# Side-chain changes in a minibinder against FliW

The target was the flagellar assembly factor FliW from Eubacteriales.

Target sequence: MKLQTKNFGTIEFDSNKAIIFEEGIPGFNELKKYIIIEDEEEDSPFAYLQSIEDGGVSFIIISPFVLKQDYTIEIKDQYVAALGGGSSQDFSVFVIVTMIDKFEVATVNLVAPLIIQSETRKGMQVILENTNYTTRHNIVELLGQGGC

Starting minibinder sequence: QAERNERGDALRVDLANSETARRFRKFREYSREELLALLFRPHDRARRRAGFTPGEFVRQINESSERARRRQRGGQ

Predicted starting complex, target first:
């Protein structure tokens, strides 16, 4: 299938790889179908969650494992059920990246990860409870190498 | 392996043991400069094809994320 996107031109995608966010993503609740676009030229930890319903809507995503080795989450049973069940191995976790200025400041939303069940291909943005995470963690600070 | 939290009402996900996390482990050794370059380089290729400027492209992505953040903070 083909999609005109604002940021990547016309792309081709396999509709069987679409991820269904049945509740949408907060702020974009009407958009429910997404694909993940990866860089085909380089091996990169960054990817793009692209709406297939609105070519102008895209999110930059990364696995929080790259930025914070000890990042762990608890997915409440109600959300596990909504995603179609499974064990921890069936879930992928991503966080949304925001670039504030050019590329000198970039932050990640650690408190509200995107959870994707790989078998059912259902996704959800979940707000974590009982954490000190915020919506704006500076990537440079998370990497912890401020003068090395 | 205990996949449940202490109360037994949630599934604990340990990213370090996932196949996806193993694929990404090498990037923890990248410098901040290398990671930021990987963040922007695909956008530069897309801009050359589509004619967008770097600032315009970043602003569009950030605006989408800002709307989502505002709604999470209670509709500011």

Every structure and effect described here came from computational prediction, and none was confirmed by experiment.

## Step 1: Q72H

The Q72H substitution was predicted to be neutral for affinity. In the binder's third helix, Q72 had hydrogen-bonded to target Q125. In a shifted pose, histidine lay against target E30, L31 and D54 and hydrogen-bonded to D54. One polar contact apparently made up for another, and the starting design remained the parent sequence.

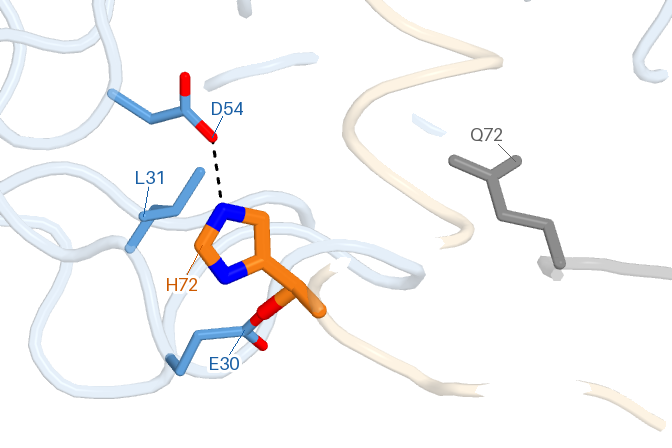
Q72H near target E30, L31 and D54, with the old binder laid onto the new pose, the old side chain gray, the new one orange and target residues blue. These views use one predicted model apiece and draw its polar contacts as dashes; some don't hold up in repeat predictions, and the text doesn't count them.

## Step 2: E3M

The E3M variant's predicted affinity probably stayed level with the parent sequence. Binder E3, in a loop, had hydrogen-bonded to the backbone of target S88, whereas methionine found no lasting partner. The pose moved, and binder R4 and N5 lost contacts while L11, R12 and L15 gained some, perhaps in compensation. The change was not kept.

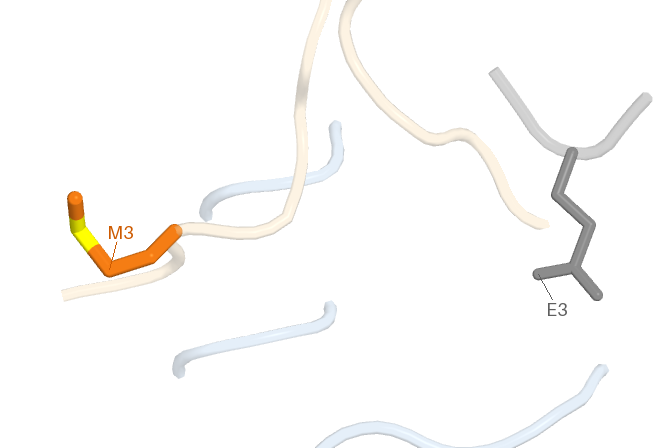
E3M, with the old binder laid onto the new pose and no target residue close enough to draw.

## Step 3: L15A

Checked in silico, L15A looked like a large upgrade. This loop leucine had touched target P64, F65 and V93, and alanine reached only F65. Elsewhere, binder N17 gained a backbone hydrogen bond to target S88, and binder Q72 a hydrogen bond to target N109. The smaller side chain may have let the binder settle more comfortably. L15A entered the parent sequence.

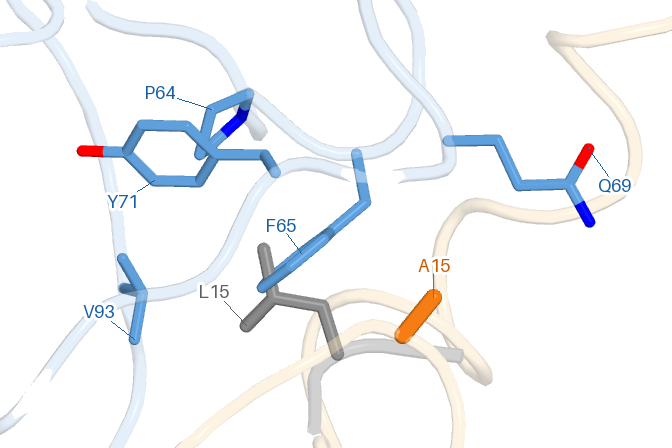
L15A near target P64, F65 and V93.

## Step 4: T20I

T20I gave a worse binder in the prediction. In the first helix, threonine had rested against target S63 and F94 and hydrogen-bonded to the backbone of V93. Isoleucine kept that packing and added target S92, but had no hydroxyl for the bond, a likely cause of the decline. Binder F24 also lost its hold on target S63 and F94. Threonine stayed.

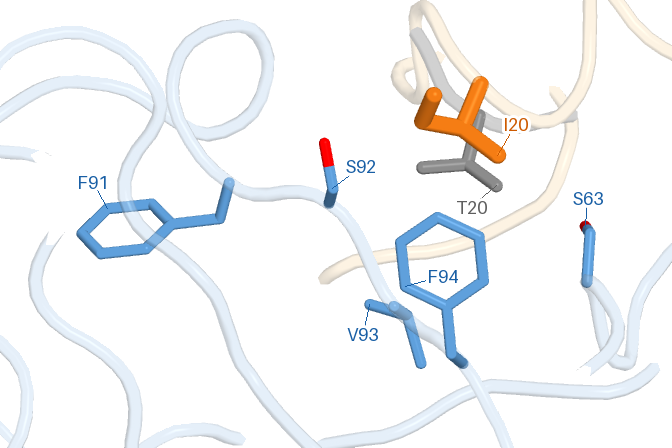
T20I near target S63, S92, V93 and F94.

## Step 5: F27P

The F27P substitution sharply reduced predicted affinity. The ring of binder F27 had covered target D43, S44, P45 and V66, and with proline the binder could not be placed reliably. Proline both removed the ring and probably distorted the first helix, two effects this step could not separate. The change was dropped.

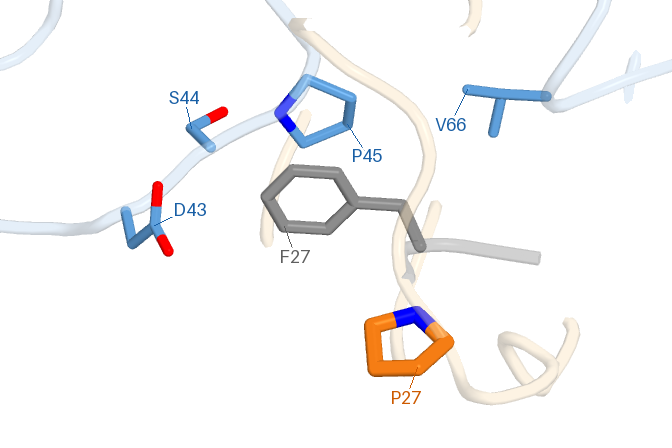
F27P laid onto the earlier design's pose, near target D43, S44, P45 and V66.

## Step 6: A21F

The A21F variant's modelled affinity probably sank far below that of the parent sequence. Alanine in the first helix had sat against target F65, while phenylalanine made no consistent contact. The pose shifted, and binder N17 and R28 lost hydrogen bonds. There seemed to be too little room for a ring, and alanine was retained.

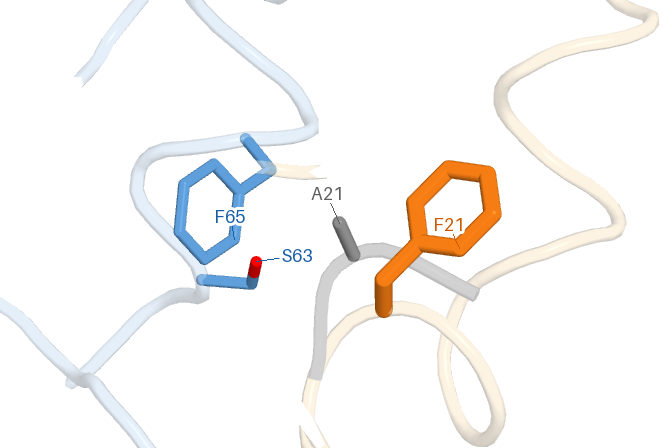
A21F near target S63 and F65.

## Step 7: S64Y

In silico, S64Y looked like a wash. Serine in the third helix had touched target F28 and F59. Tyrosine kept F28, reached G56 and V57, and hydrogen-bonded to the G56 backbone. Binder H43 meanwhile lost contact with target Y48, which may have cancelled any gain. The parent sequence kept serine.

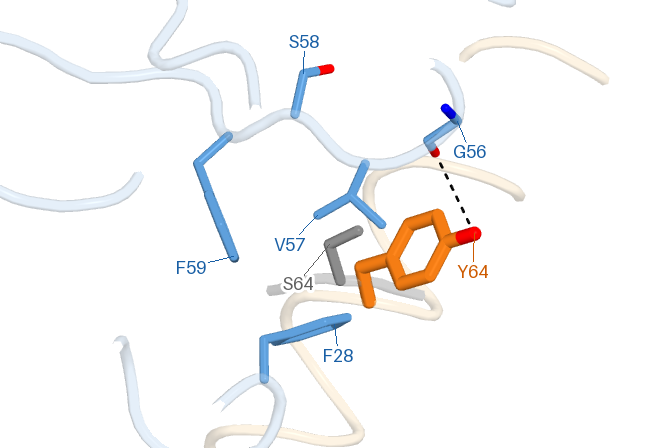
S64Y near target F28, G56, V57 and F59.

## Step 8: R28L

R28L made a far worse predicted binder. This first-helix arginine had packed against target V66 and Q69 and hydrogen-bonded to Q69 and the backbones of F65 and V66. With leucine, no dependable binding arrangement emerged, plausibly because its side chain could supply none of those bonds. It was set aside.

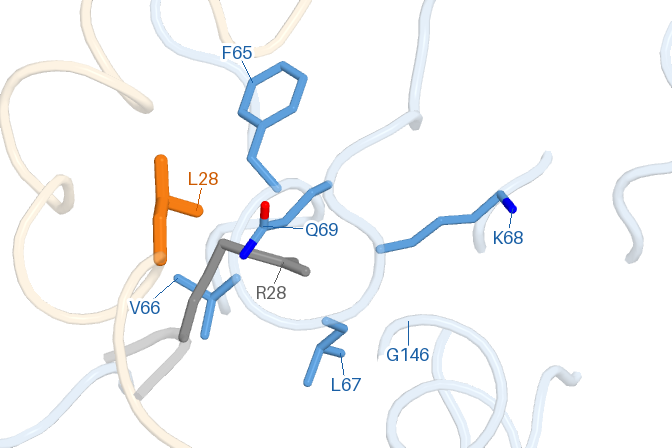
R28L near target F65, V66 and Q69.

## Step 9: F52L

The F52L substitution enhanced predicted affinity. In the loop before the third helix, phenylalanine had leaned on target K6, and leucine only grazed K6 and N7. Contacts appeared elsewhere, with binder L36, R45 and A50 meeting target V140, E42 and N7 respectively, although binder R28 let go of target V66. The benefit may have come from this resettling, since the local contacts did not explain it. F52L joined L15A in the parent sequence.

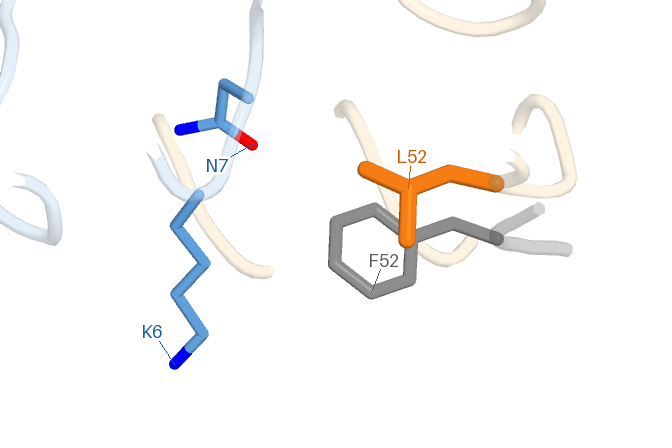
F52L near target K6 and N7.

## Step 10: R28L

On the L15A+F52L background, the R28L variant's computed affinity probably fell below that of the parent sequence. Arginine here had only packed against target Q69. Leucine touched target F65 and V66 and bonded to Q69 through its own backbone, but binder A21 and K26 lost contacts. Leucine thus fared poorly on both backgrounds, suggesting that a long polar side chain suited this site. Arginine stayed.

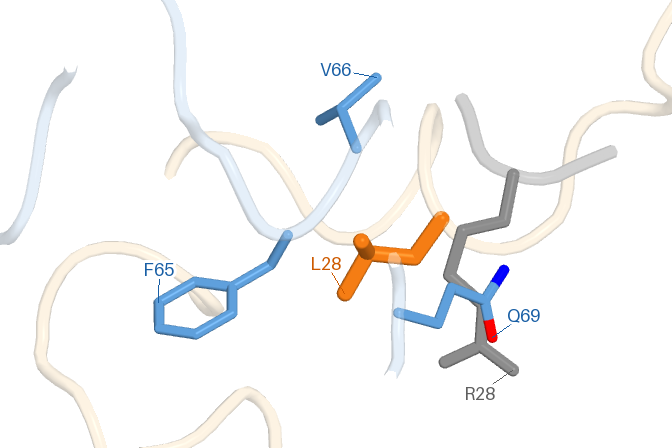
R28L beside target F65, V66 and Q69.

## Step 11: S18L

Checked computationally, S18L looked like a downgrade. Both side chains touched target F65 from the loop before the first helix. With leucine, however, binder T20 lost its contact with target S63 and its hydrogen bond to the V93 backbone. The extra bulk may have nudged T20 out of place, and the change was discarded.

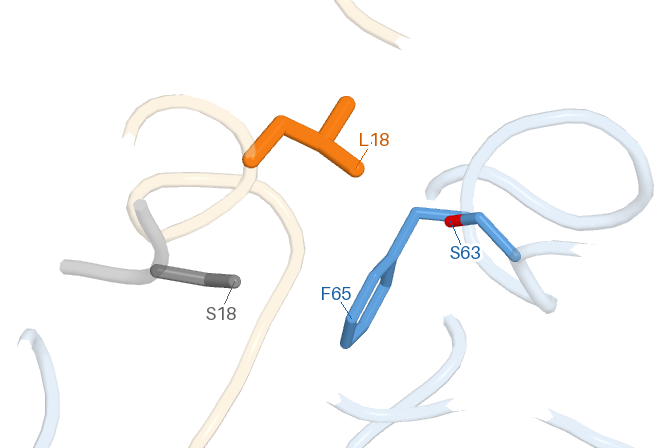
S18L near target S63 and F65, with the old binder laid onto the new pose.

## Step 12: R23W

R23W yielded a much worse binder by prediction. In the parent sequence, this first-helix arginine had no stable target contact. Tryptophan settled on target P45, S63 and F94, while binder F24 lost P45 and S63, and binder A21 lost target F65. The new ring apparently competed for a surface its neighbour already filled. It was not carried forward.

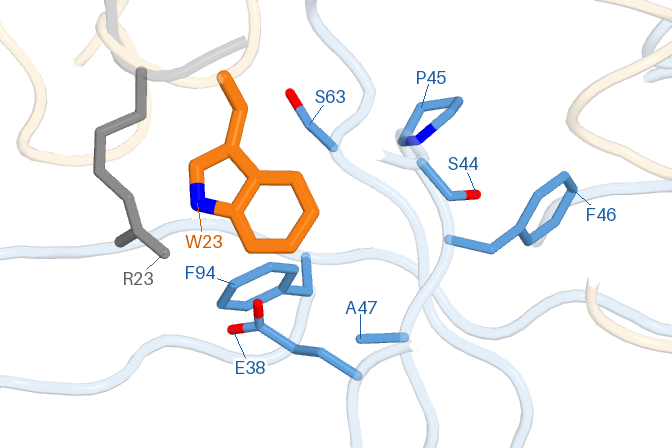
R23W near target E38, P45, S63 and F94.

## Step 13: L11K

The L11K substitution lowered predicted affinity. From the binder's strand, leucine had nestled among target V80, S87, S88 and F91. Lysine preserved the backbone pairing with target I75 and hydrogen-bonded to the G86 backbone, but gave up that packing. A charged tip was probably a poor match for this partly hydrophobic site, and leucine remained.

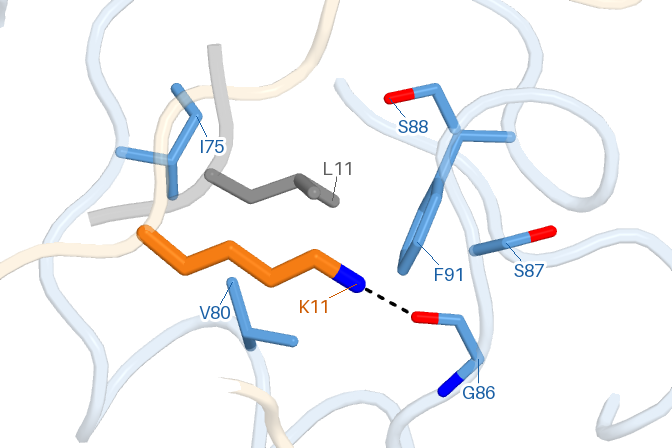
L11K near target I75, V80, G86 and F91.

## Step 14: N62Y

The N62Y variant's expected affinity probably dropped below that of the parent sequence. Asparagine in the third helix had touched target M99 and hydrogen-bonded to its backbone. Tyrosine lay against target T98 instead, and binder H43 lost contacts too. The short amide seemed better sized to reach that backbone, and it was kept.

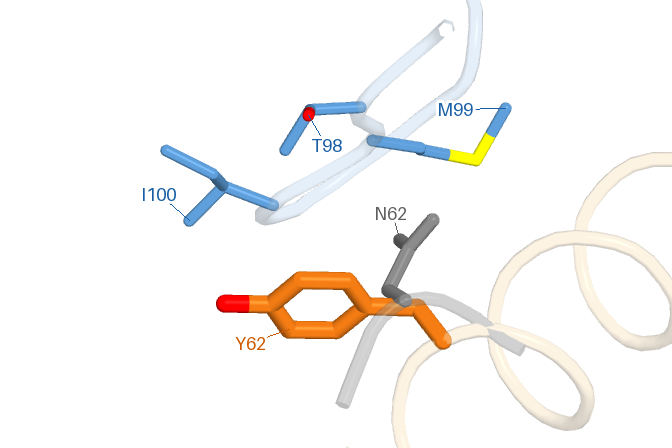
N62Y near target T98, M99 and I100.

## Step 15: H43M

In silico, H43M looked like a major upgrade. Histidine in the second helix had contacted target Y48, I60 and M99, with a hydrogen bond to Y48. Methionine kept only M99, but binder F57 now packed against target Y48 and made a backbone hydrogen bond to target N7. A flexible, nonpolar side chain may have suited this hydrophobic patch while making room for F57. H43M was added to the parent sequence.

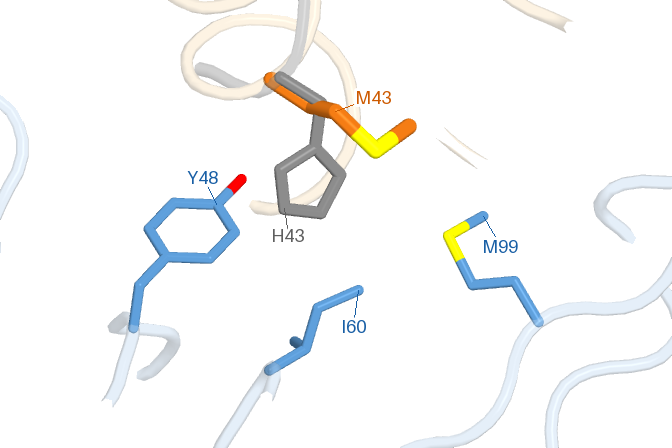
H43M near target Y48, I60 and M99.

## Step 16: R41Q

R41Q brought essentially no change in predicted binding. Arginine in the second helix had formed a salt bridge with target E42, which glutamine merely brushed. The bridge appeared dispensable, perhaps because binder R45 also engaged this acidic loop. The parent sequence stayed as it was.

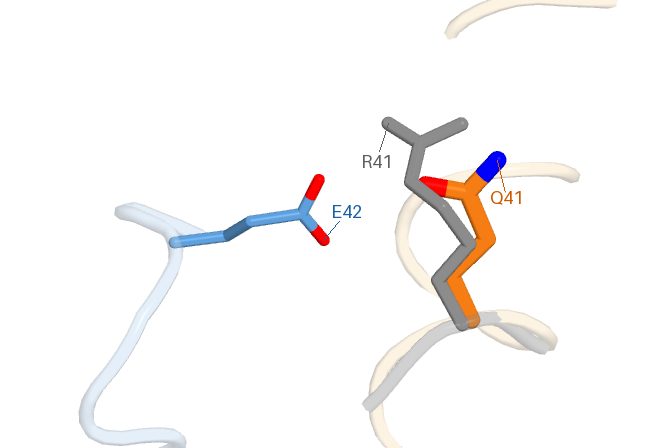
R41Q near target E42.

## Step 17: Q72V

The Q72V substitution was neutral with respect to modelled affinity. Glutamine in the third helix had touched target P26 and I127 and hydrogen-bonded to N109. Valine exchanged this for packing against target A112, I127 and T135. As with histidine earlier, the position seemed to accept alternative contacts at little cost. Glutamine was retained.

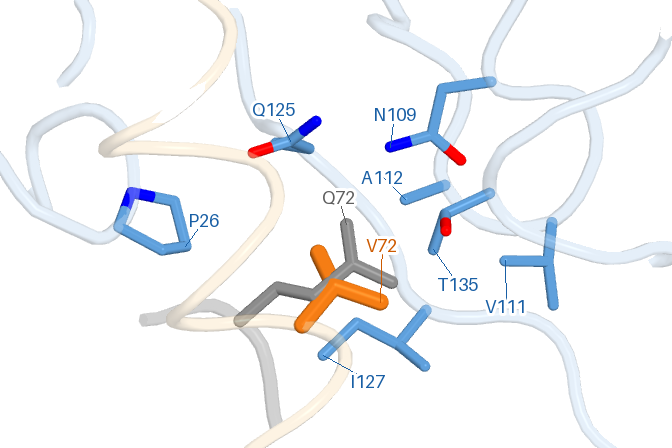
Q72V near target P26, N109, A112, I127 and T135.

## Step 18: I61N

The I61N variant's predicted affinity probably sank far below that of the parent sequence. Isoleucine in the third helix had spanned target Y48, S58, F59 and I60. Asparagine held only I60, and binder F57 lost its backbone bond to target N7. A polar amide likely could not replace the hydrophobic packing, and the change was rejected.

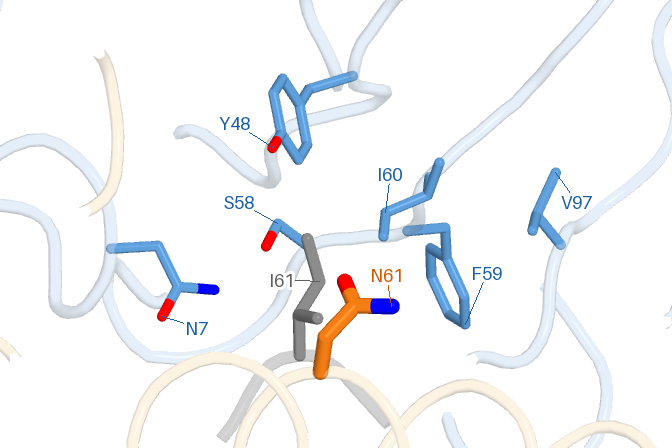
I61N near target Y48, S58, F59 and I60.

## L15A+F52L+H43M

The best design of the series carried L15A+F52L+H43M and was predicted to bind far better than the starting design, with a confidently modelled interface.

Final sequence: QAERNERGDALRVDAANSETARRFRKFREYSREELLALLFRPMDRARRRAGLTPGEFVRQINESSERARRRQRGGQ

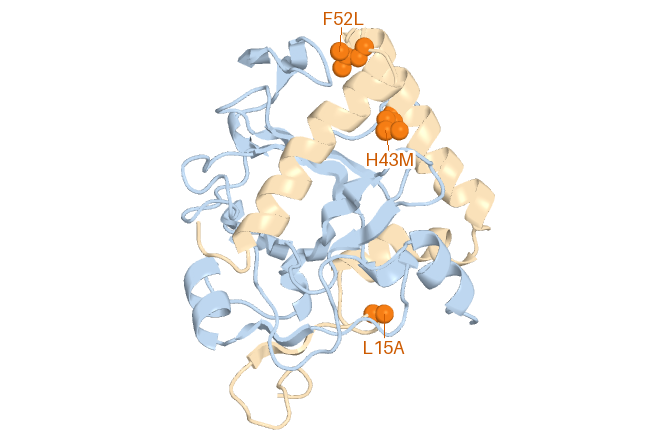
The whole final complex, with the target pale blue, the binder pale orange and the side chains of L15A+F52L+H43M as orange spheres.

The predictions favored hydrophobic side chains at the binder's main packing sites: L11 against target V80 and F91, F27 over target P45 and V66, and I61 against target Y48, F59 and I60. They also favored polar side chains at T20 and N62, which bonded to the backbones of target V93 and M99, and at R28, beside target Q69. The binder's strand paired with target I73 and I75, and binder R45 met target D39, E41 and E42, though neither feature was tested directly.

Fit appeared to matter more than a residue's own contacts. Alanine at binder position 15, leucine at 52 and methionine at 43 each touched less of the target than its predecessor, while new contacts formed elsewhere. Binder positions 3, 41, 64 and 72 tolerated the replacements tried, without gain.

The predictions argued against bulky hydrophobic replacements at binder positions 18, 21 and 23, around target S63 and F65, and against losing the polar groups at 20, 28 and 62. They likewise disfavored proline at 27, lysine at 11 and asparagine at 61.